# Designing a minibinder for a PqqD family protein

The target was a PqqD family protein from Mediterraneibacter.

Target sequence: MKLKKGYIMKELAGRYVVLPVGGEPEEFQGMIQMNVTGGFLWECLSEERTKQELIDLFLEKYDASREDAEADVNTFIENLSKAGILEV

Starting binder: SKKFLDLIIPPEGELRKGFDTIFDVLLVVAKDPKNPDNIDLFKYLKRAIRKNLGDEFVNALKFKGEEKYKEGKITLEDYKKLIDLLNEIQ

The predicted pose of the binder on its target:
């Protein structure tokens, strides 16, 4: 899985905002907002990755249990997939 | 158990509900207007604001910019750049 083209992420005072700059305004779904963890996962998906690879990268970055990492990675993937932002 | 991720995705984040975030993005764009990403962000926001929100929303953004300048939170230079950017939307 990886991010579709047409999105720009900007850092704003310790948070991240993503806008669908490649889309039509009539189809605007608002702005995605994330903390620094979301920004990290977003950047990881600039390349093709499996869920397991994303979890492993999460565990390298954060002092987290595998269970907590899986929960956050699942939330990230599920929400971005529902929003139509991921290429499978 | 610990949650590291914080994520907000529309539809709960309609443009009007995102007013403060739109302001912050436009201020970043105004400060570095030749950055290619900022050019693309502005092109998108200009189209989206014109299509969905109109001049009332832009006037509210100008008022917020004036408040921030009067409070000393942004410089005169950045305030002027922001107003120029907002005038391009109208």
């Amino acid at each position: 899985m990886k991010l579709k083209k047409g999105y720009i992420m900007k850092e704003l005072a310790g948070r991240y905002v993503v806008l669908p700059v490649g889309g039509e305004p009539e189809e605007f779904q608002g702005m995605i907002q994330m903390n620094v963890t979301g920004g990290f996962l977003w950047e990881c998906l600039s390349e093709e990755r499996t869920k397991q690879e994303l979890i492993d990268l999460f565990l390298e970055k954060y002092d987290a249990s595998r269970e907590d990492a899986e929960a956050d990675v699942n939330t990230f993937i599920e929400n971005l997939s529902k929003a139509g932002i991921l290429e499978v | 158990s610990k949650k590291f991720l914080d994520l907000i995705i529309p539809p709960e984040g309609e443009l009007r509900k995102g007013f403060d975030t739109i302001f912050d993005v436009l201020l970043v764009v105004a400060k570095d207007p030749k950055n290619p990403d900022n050019i693309d962000l502005f092109k998108y926001l200009k189209r989206a604001i014109r299509k969905n929100l109109g001049d009332e929303f832009v006037n509210a953004l100008k008022f917020k910019g004036e408040e921030k300048y009067k409070e000393g939170k942004i410089t005169l230079e950045d305030y002027k750049k922001l107003i120029d950017l907002l005038n391009e939307i109208q």

All structures and binding effects described here were computed, and none was measured.

## Design 1

Changing the starting binder from K to S at position 3, I to V at position 9 and L to Q at position 45 was predicted to be strongly deleterious. Binder I9 had nestled against target I32, N79, L80 and A83, and binder L45 against target L19, while position 3 made little contact. The variant could not be placed reliably, so poorer hydrophobic packing was only a possible cause. The starting binder remained the baseline.

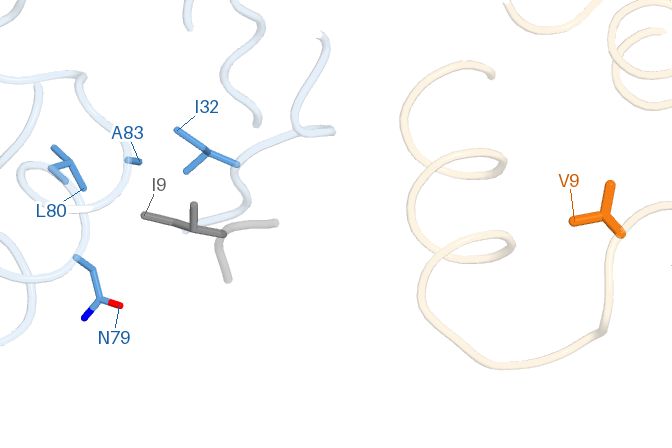
I to V at position 9, overlaid on the earlier pose near target I32, N79, L80 and A83, with the old side chain gray, the new one orange and target residues blue. Only one of the repeated predictions is pictured each time, with dashes for its possible hydrogen bonds; the text counts only contacts that most of the models share.

## Design 2

Binding was predicted to weaken with F to Y at position 4, T to F at position 21 and R to Q at position 47. In the baseline, loop residue F4 lay against target F58, Y62 and A64, T21 met target V17 and M31, and R47 hydrogen-bonded to the backbone of target G23. No dependable model showed which mutation mattered, and none was kept.

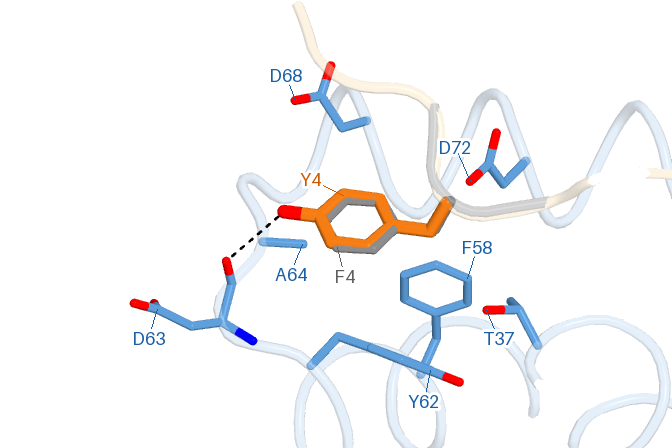
F to Y at position 4, near target F58, Y62 and A64.

## Design 3

Together, T to G at position 21, D to E at position 40 and R to K at position 47 were predicted to be deleterious and were dropped. Glycine removed the side chain facing target V17 and M31 and may have loosened the binder's first helix. The other positions had contacted target I8, G23 and P25. An uncertain pose left the cause open.

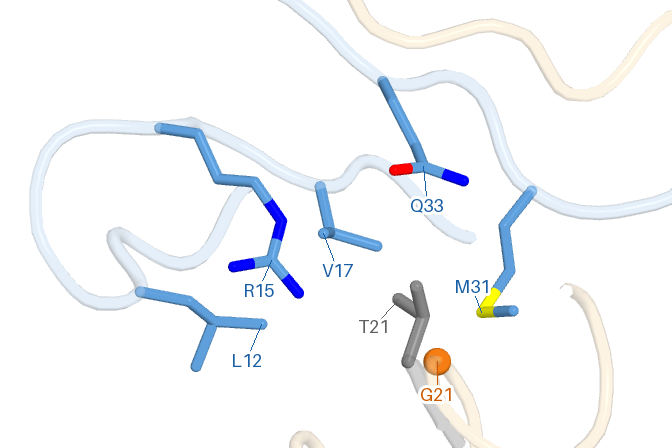
T to G at position 21, overlaid on the earlier pose near target V17 and M31.

## Design 4

The combination of G to I at position 13, D to L at position 37 and R to L at position 47 was predicted to weaken binding. Binder G13 had only grazed the target, and D37 had rested on target I8. Leucine could not reproduce the arginine's hydrogen bond to target G23, but without a reliable pose the cause was unresolved. The baseline stood.

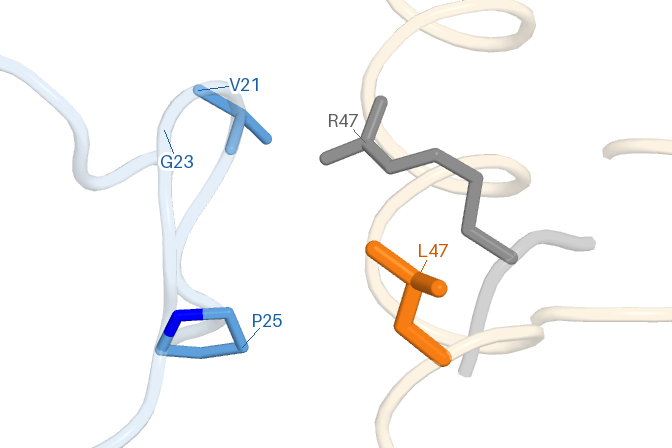
R to L at position 47, near target V21, G23 and P25.

## Design 5

Mutating L to V at position 5, V to S at position 28 and L to I at position 41 was predicted to be strongly beneficial, giving a new baseline. Binder V5 kept target T37, D72 and F76, and exchanged target T75 for L41 and F58. Binder I41, in the second helix, retained target I8, K10 and L19.

At position 28, packing against target K10 and L12 gave way to a hydrogen bond with that lysine. A small polar residue may have suited the charged neighbor, although no mutation was tested alone.

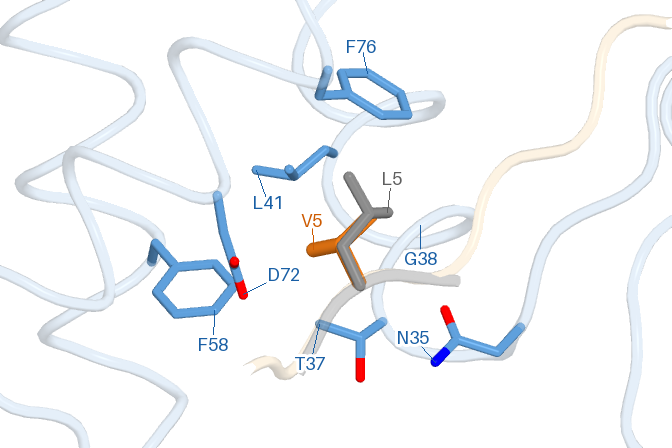
L to V at position 5, among target T37, L41, F58, D72 and F76.

## Design 6

K to R at position 2, V to L at position 5 and V to L at position 25 were jointly predicted to strengthen binding and were carried forward. Binder R2 kept a backbone hydrogen bond to target D68, and L5 recovered its original contacts. Where V25 had hardly reached the target, L25 settled against target K10, L12 and L19. Its longer hydrophobic side chain plausibly filled a gap, though its contribution was not isolated.

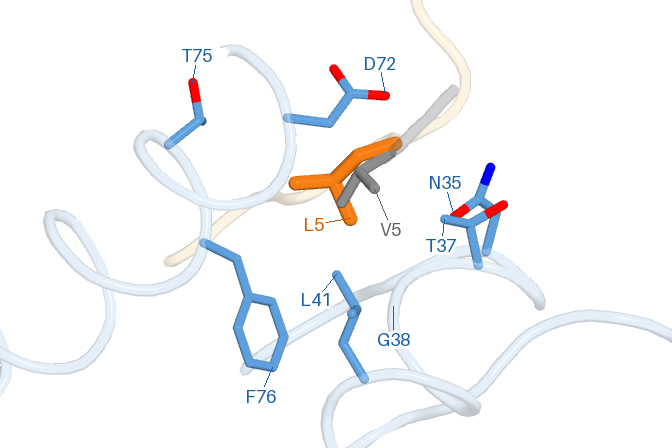
V to L at position 5, among target T37, D72, T75 and F76.

## Design 7

On its own, L to P at position 7 was predicted to weaken binding greatly. This strand leucine had fitted against target M34, F76, N79 and L80. Proline made no stable contact, the binder shifted, and its N-terminal loop lost backbone hydrogen bonds to target N35, T37 and D68. Proline probably both removed a hydrophobic anchor and distorted the strand. L7 was retained.

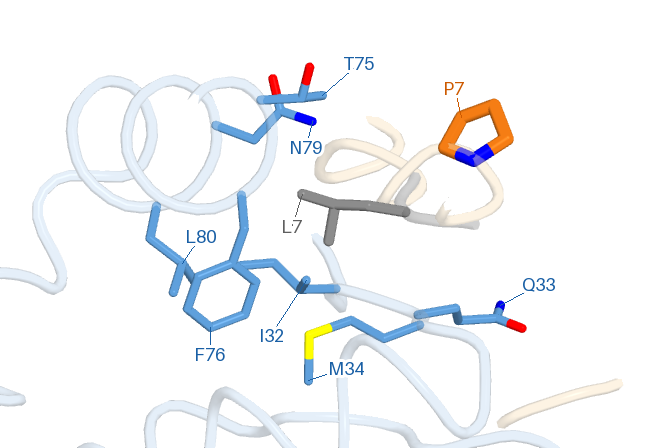
L to P at position 7, near target M34, F76, N79 and L80.

## Design 8

With F to T at position 4, L to K at position 5 and I to W at position 41, binding was predicted to weaken sharply, so the baseline stayed. No trustworthy pose emerged. Polar residues may have been poor partners for target F58, Y62 and F76, and tryptophan may have crowded target I8, K10 and L19.

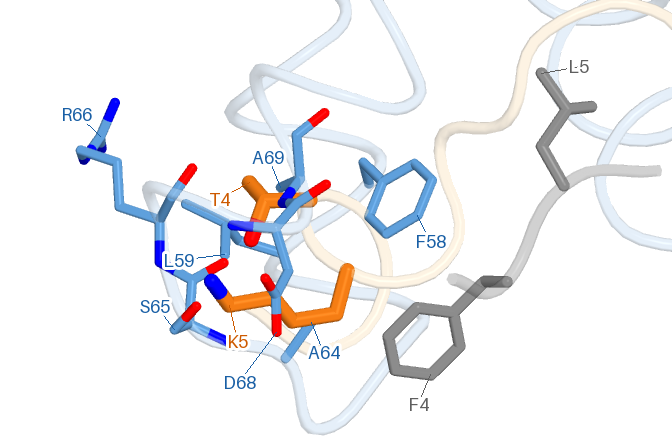
F to T at position 4 and L to K at position 5, overlaid on the earlier pose near target F58, A64 and D68.

## Design 9

The single mutation I to A at position 22 was predicted to be highly deleterious and was discarded. In the first helix, I22 had leaned on target M31, whereas alanine touched target F28 instead. Binder L7 also lost contact with target F76. Despite some new contacts elsewhere, the result suggested that hydrophobic bulk here helped seat the helix and strand.

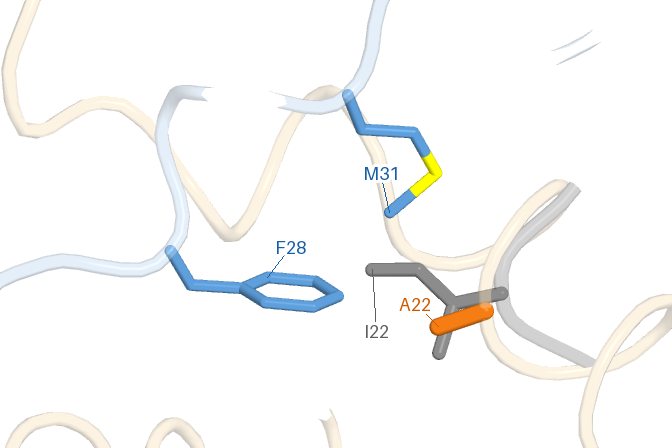
I to A at position 22, beside target F28 and M31.

## Design 10

Changing L to M at position 25 was predicted to weaken binding substantially, and leucine stayed. Methionine kept target K10, L12 and L19 and added V17, so the local contacts did not explain the outcome. Its flexibility may have been costly, as may the loss of contacts from binder E12 and R47 to target Q29.

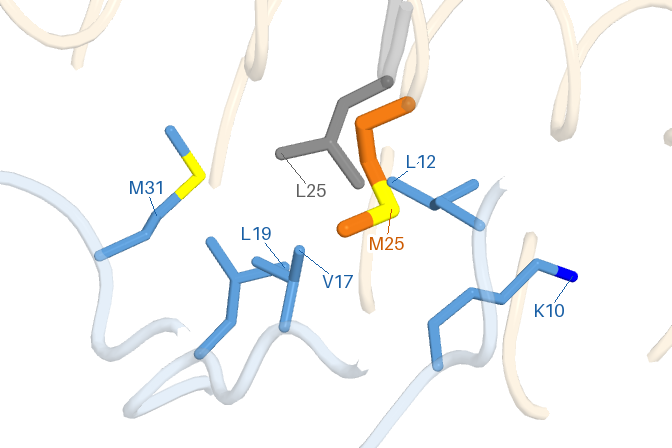
L to M at position 25, among target K10, L12, V17 and L19.

## Design 11

S to Y at position 1, R to L at position 2 and L to A at position 15 were together predicted to be strongly deleterious. The binder's N-terminus slipped by three residues: Y1 took F4's place against target F58, Y62 and A64, and binder L2 took L5's site. The new aromatic and leucine pair apparently competed with the original one. Position 15 also lost its packing against target G30 and M31. The baseline was unchanged.

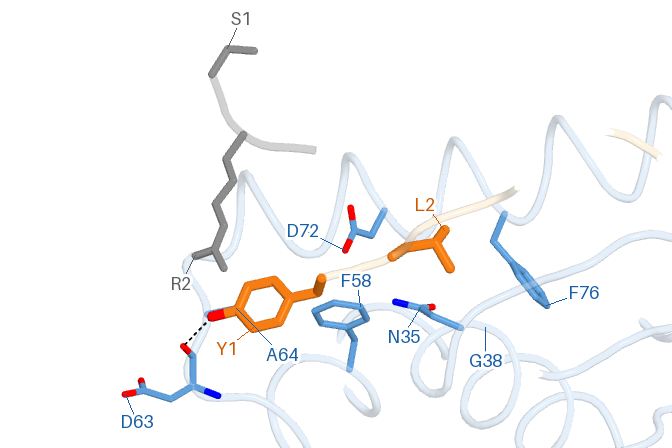
S to Y at position 1 and R to L at position 2, with the old binder overlaid on the new pose near target F58, A64, D72 and F76.

## Design 12

Mutating T to W at position 21 was predicted to be deleterious, so threonine remained. Tryptophan preserved contacts with target V17, M31 and Q33 and reached L12, but replaced a hydrogen bond to target R15 with packing. Binder L25 and I41 both lost target K10, suggesting that the large ring disturbed the neighboring fit.

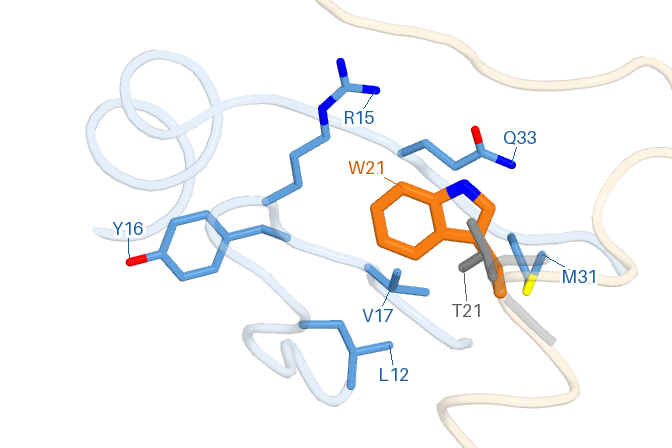
T to W at position 21, among target L12, R15, V17, M31 and Q33.

## Design 13

For P to Y at position 10, the prediction was much stronger binding, and this design became the baseline. Proline had only skimmed the target. Tyrosine lay against target M31 and formed a backbone-to-backbone hydrogen bond with it. Because proline lacks an amide hydrogen, replacing it probably extended the strand pairing, so the benefit need not have come from the ring alone. Binder S28 lost its hydrogen bond to target K10, which thus appeared dispensable.

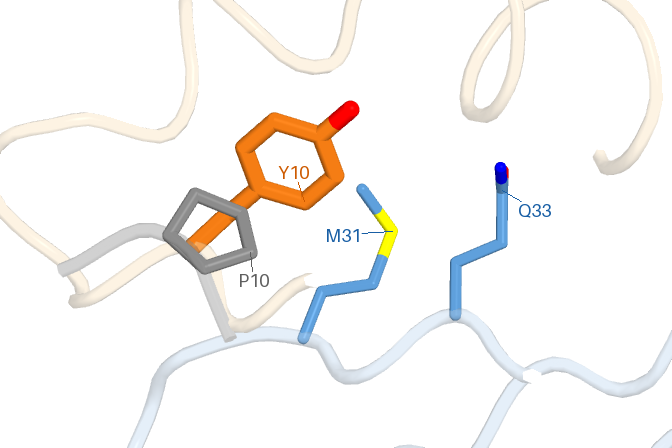
P to Y at position 10, beside target M31 and Q33.

## Design 14

Combining I to L at position 8, E to R at position 12 and L to F at position 25 was predicted to weaken binding, and none was adopted. Positions 8 and 12 kept their respective contacts with target Q33 and Q29. Binder F25 gained packing against target K10, while binder N38 lost its hydrogen bond to that lysine. The ring may have displaced it, but the three effects could not be separated.

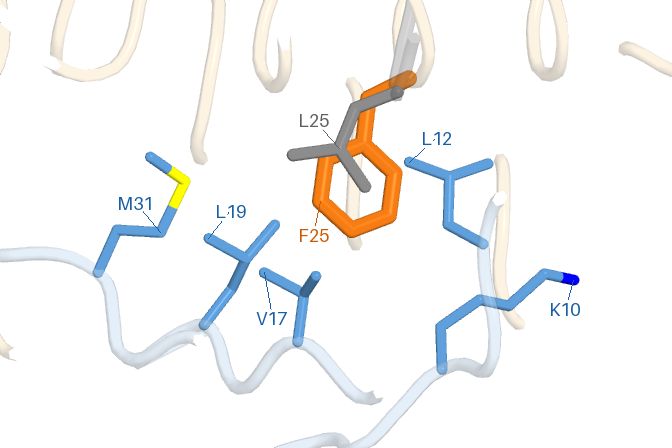
L to F at position 25, among target K10, L12, V17 and L19.

## Design 15

Reverting R to K at position 2 was predicted to be neutral. Both residues bonded to target D68 through their backbone, which likely made the choice between these basic side chains unimportant. The baseline kept R2.

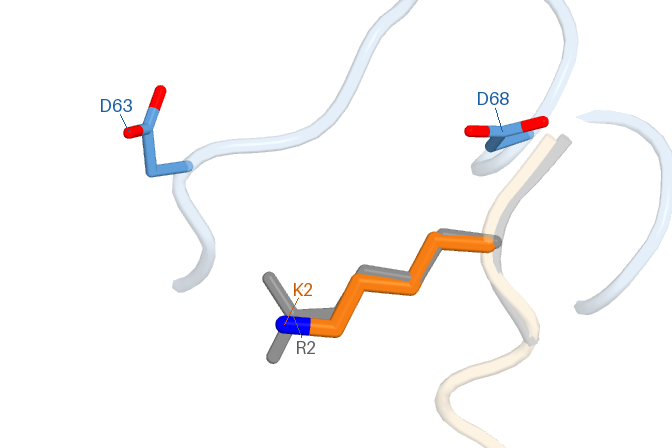
R to K at position 2, near target D63 and D68.

## Design 16

L to E at position 5, D to V at position 24 and S to N at position 28 were collectively predicted to be highly deleterious and were not kept. Position 5 lost its packing against target T37, D72, T75 and F76, and binder F4 lost backbone hydrogen bonds to target N35 and T37. Contacts at positions 24 and 28 changed little. Glutamate was plausibly a poor match for a partly hydrophobic site bordered by an aspartate.

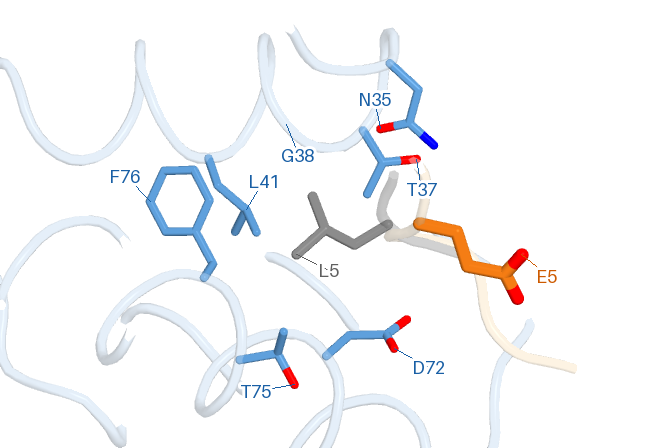
L to E at position 5, near target N35, T37, D72, T75 and F76.

## The final design and what the target favored

Design 13 was the best overall, with far stronger predicted binding than the start. It carried K to R at position 2, P to Y at position 10, V to L at position 25, V to S at position 28 and L to I at position 41.

Final binder: SRKFLDLIIYPEGELRKGFDTIFDLLLSVAKDPKNPDNIDIFKYLKRAIRKNLGDEFVNALKFKGEEKYKEGKITLEDYKKLIDLLNEIQ

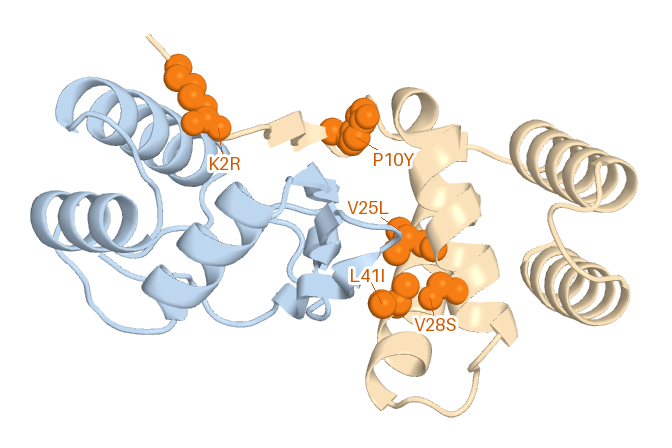
The final complex, with the target pale blue, the binder pale orange and side chains that differ from the start as orange spheres.

The predictions favored an extended binder segment with an aromatic residue at position 4 and aliphatic residues at 5, 7 and 9, covering the surface around target F58, F76, M34 and I32. Binder positions 6, 8 and 10 paired their backbones with target N35, Q33 and M31, with tyrosine much preferred to proline at 10.

In the binder's helices, they favored threonine over tryptophan at 21, isoleucine over alanine at 22, and leucine at 25 against target L12, V17 and L19. Binder I41 and Y44 added packing around target L19, while binder N38 and R47 supplied hydrogen bonds to target K10 and Q29.

They disfavored proline in the strand and methionine at 25. With less certainty, since these came alongside other mutations, they also disfavored charge at position 5, a bulky ring at 25 and a second aromatic and leucine pair at the N-terminus.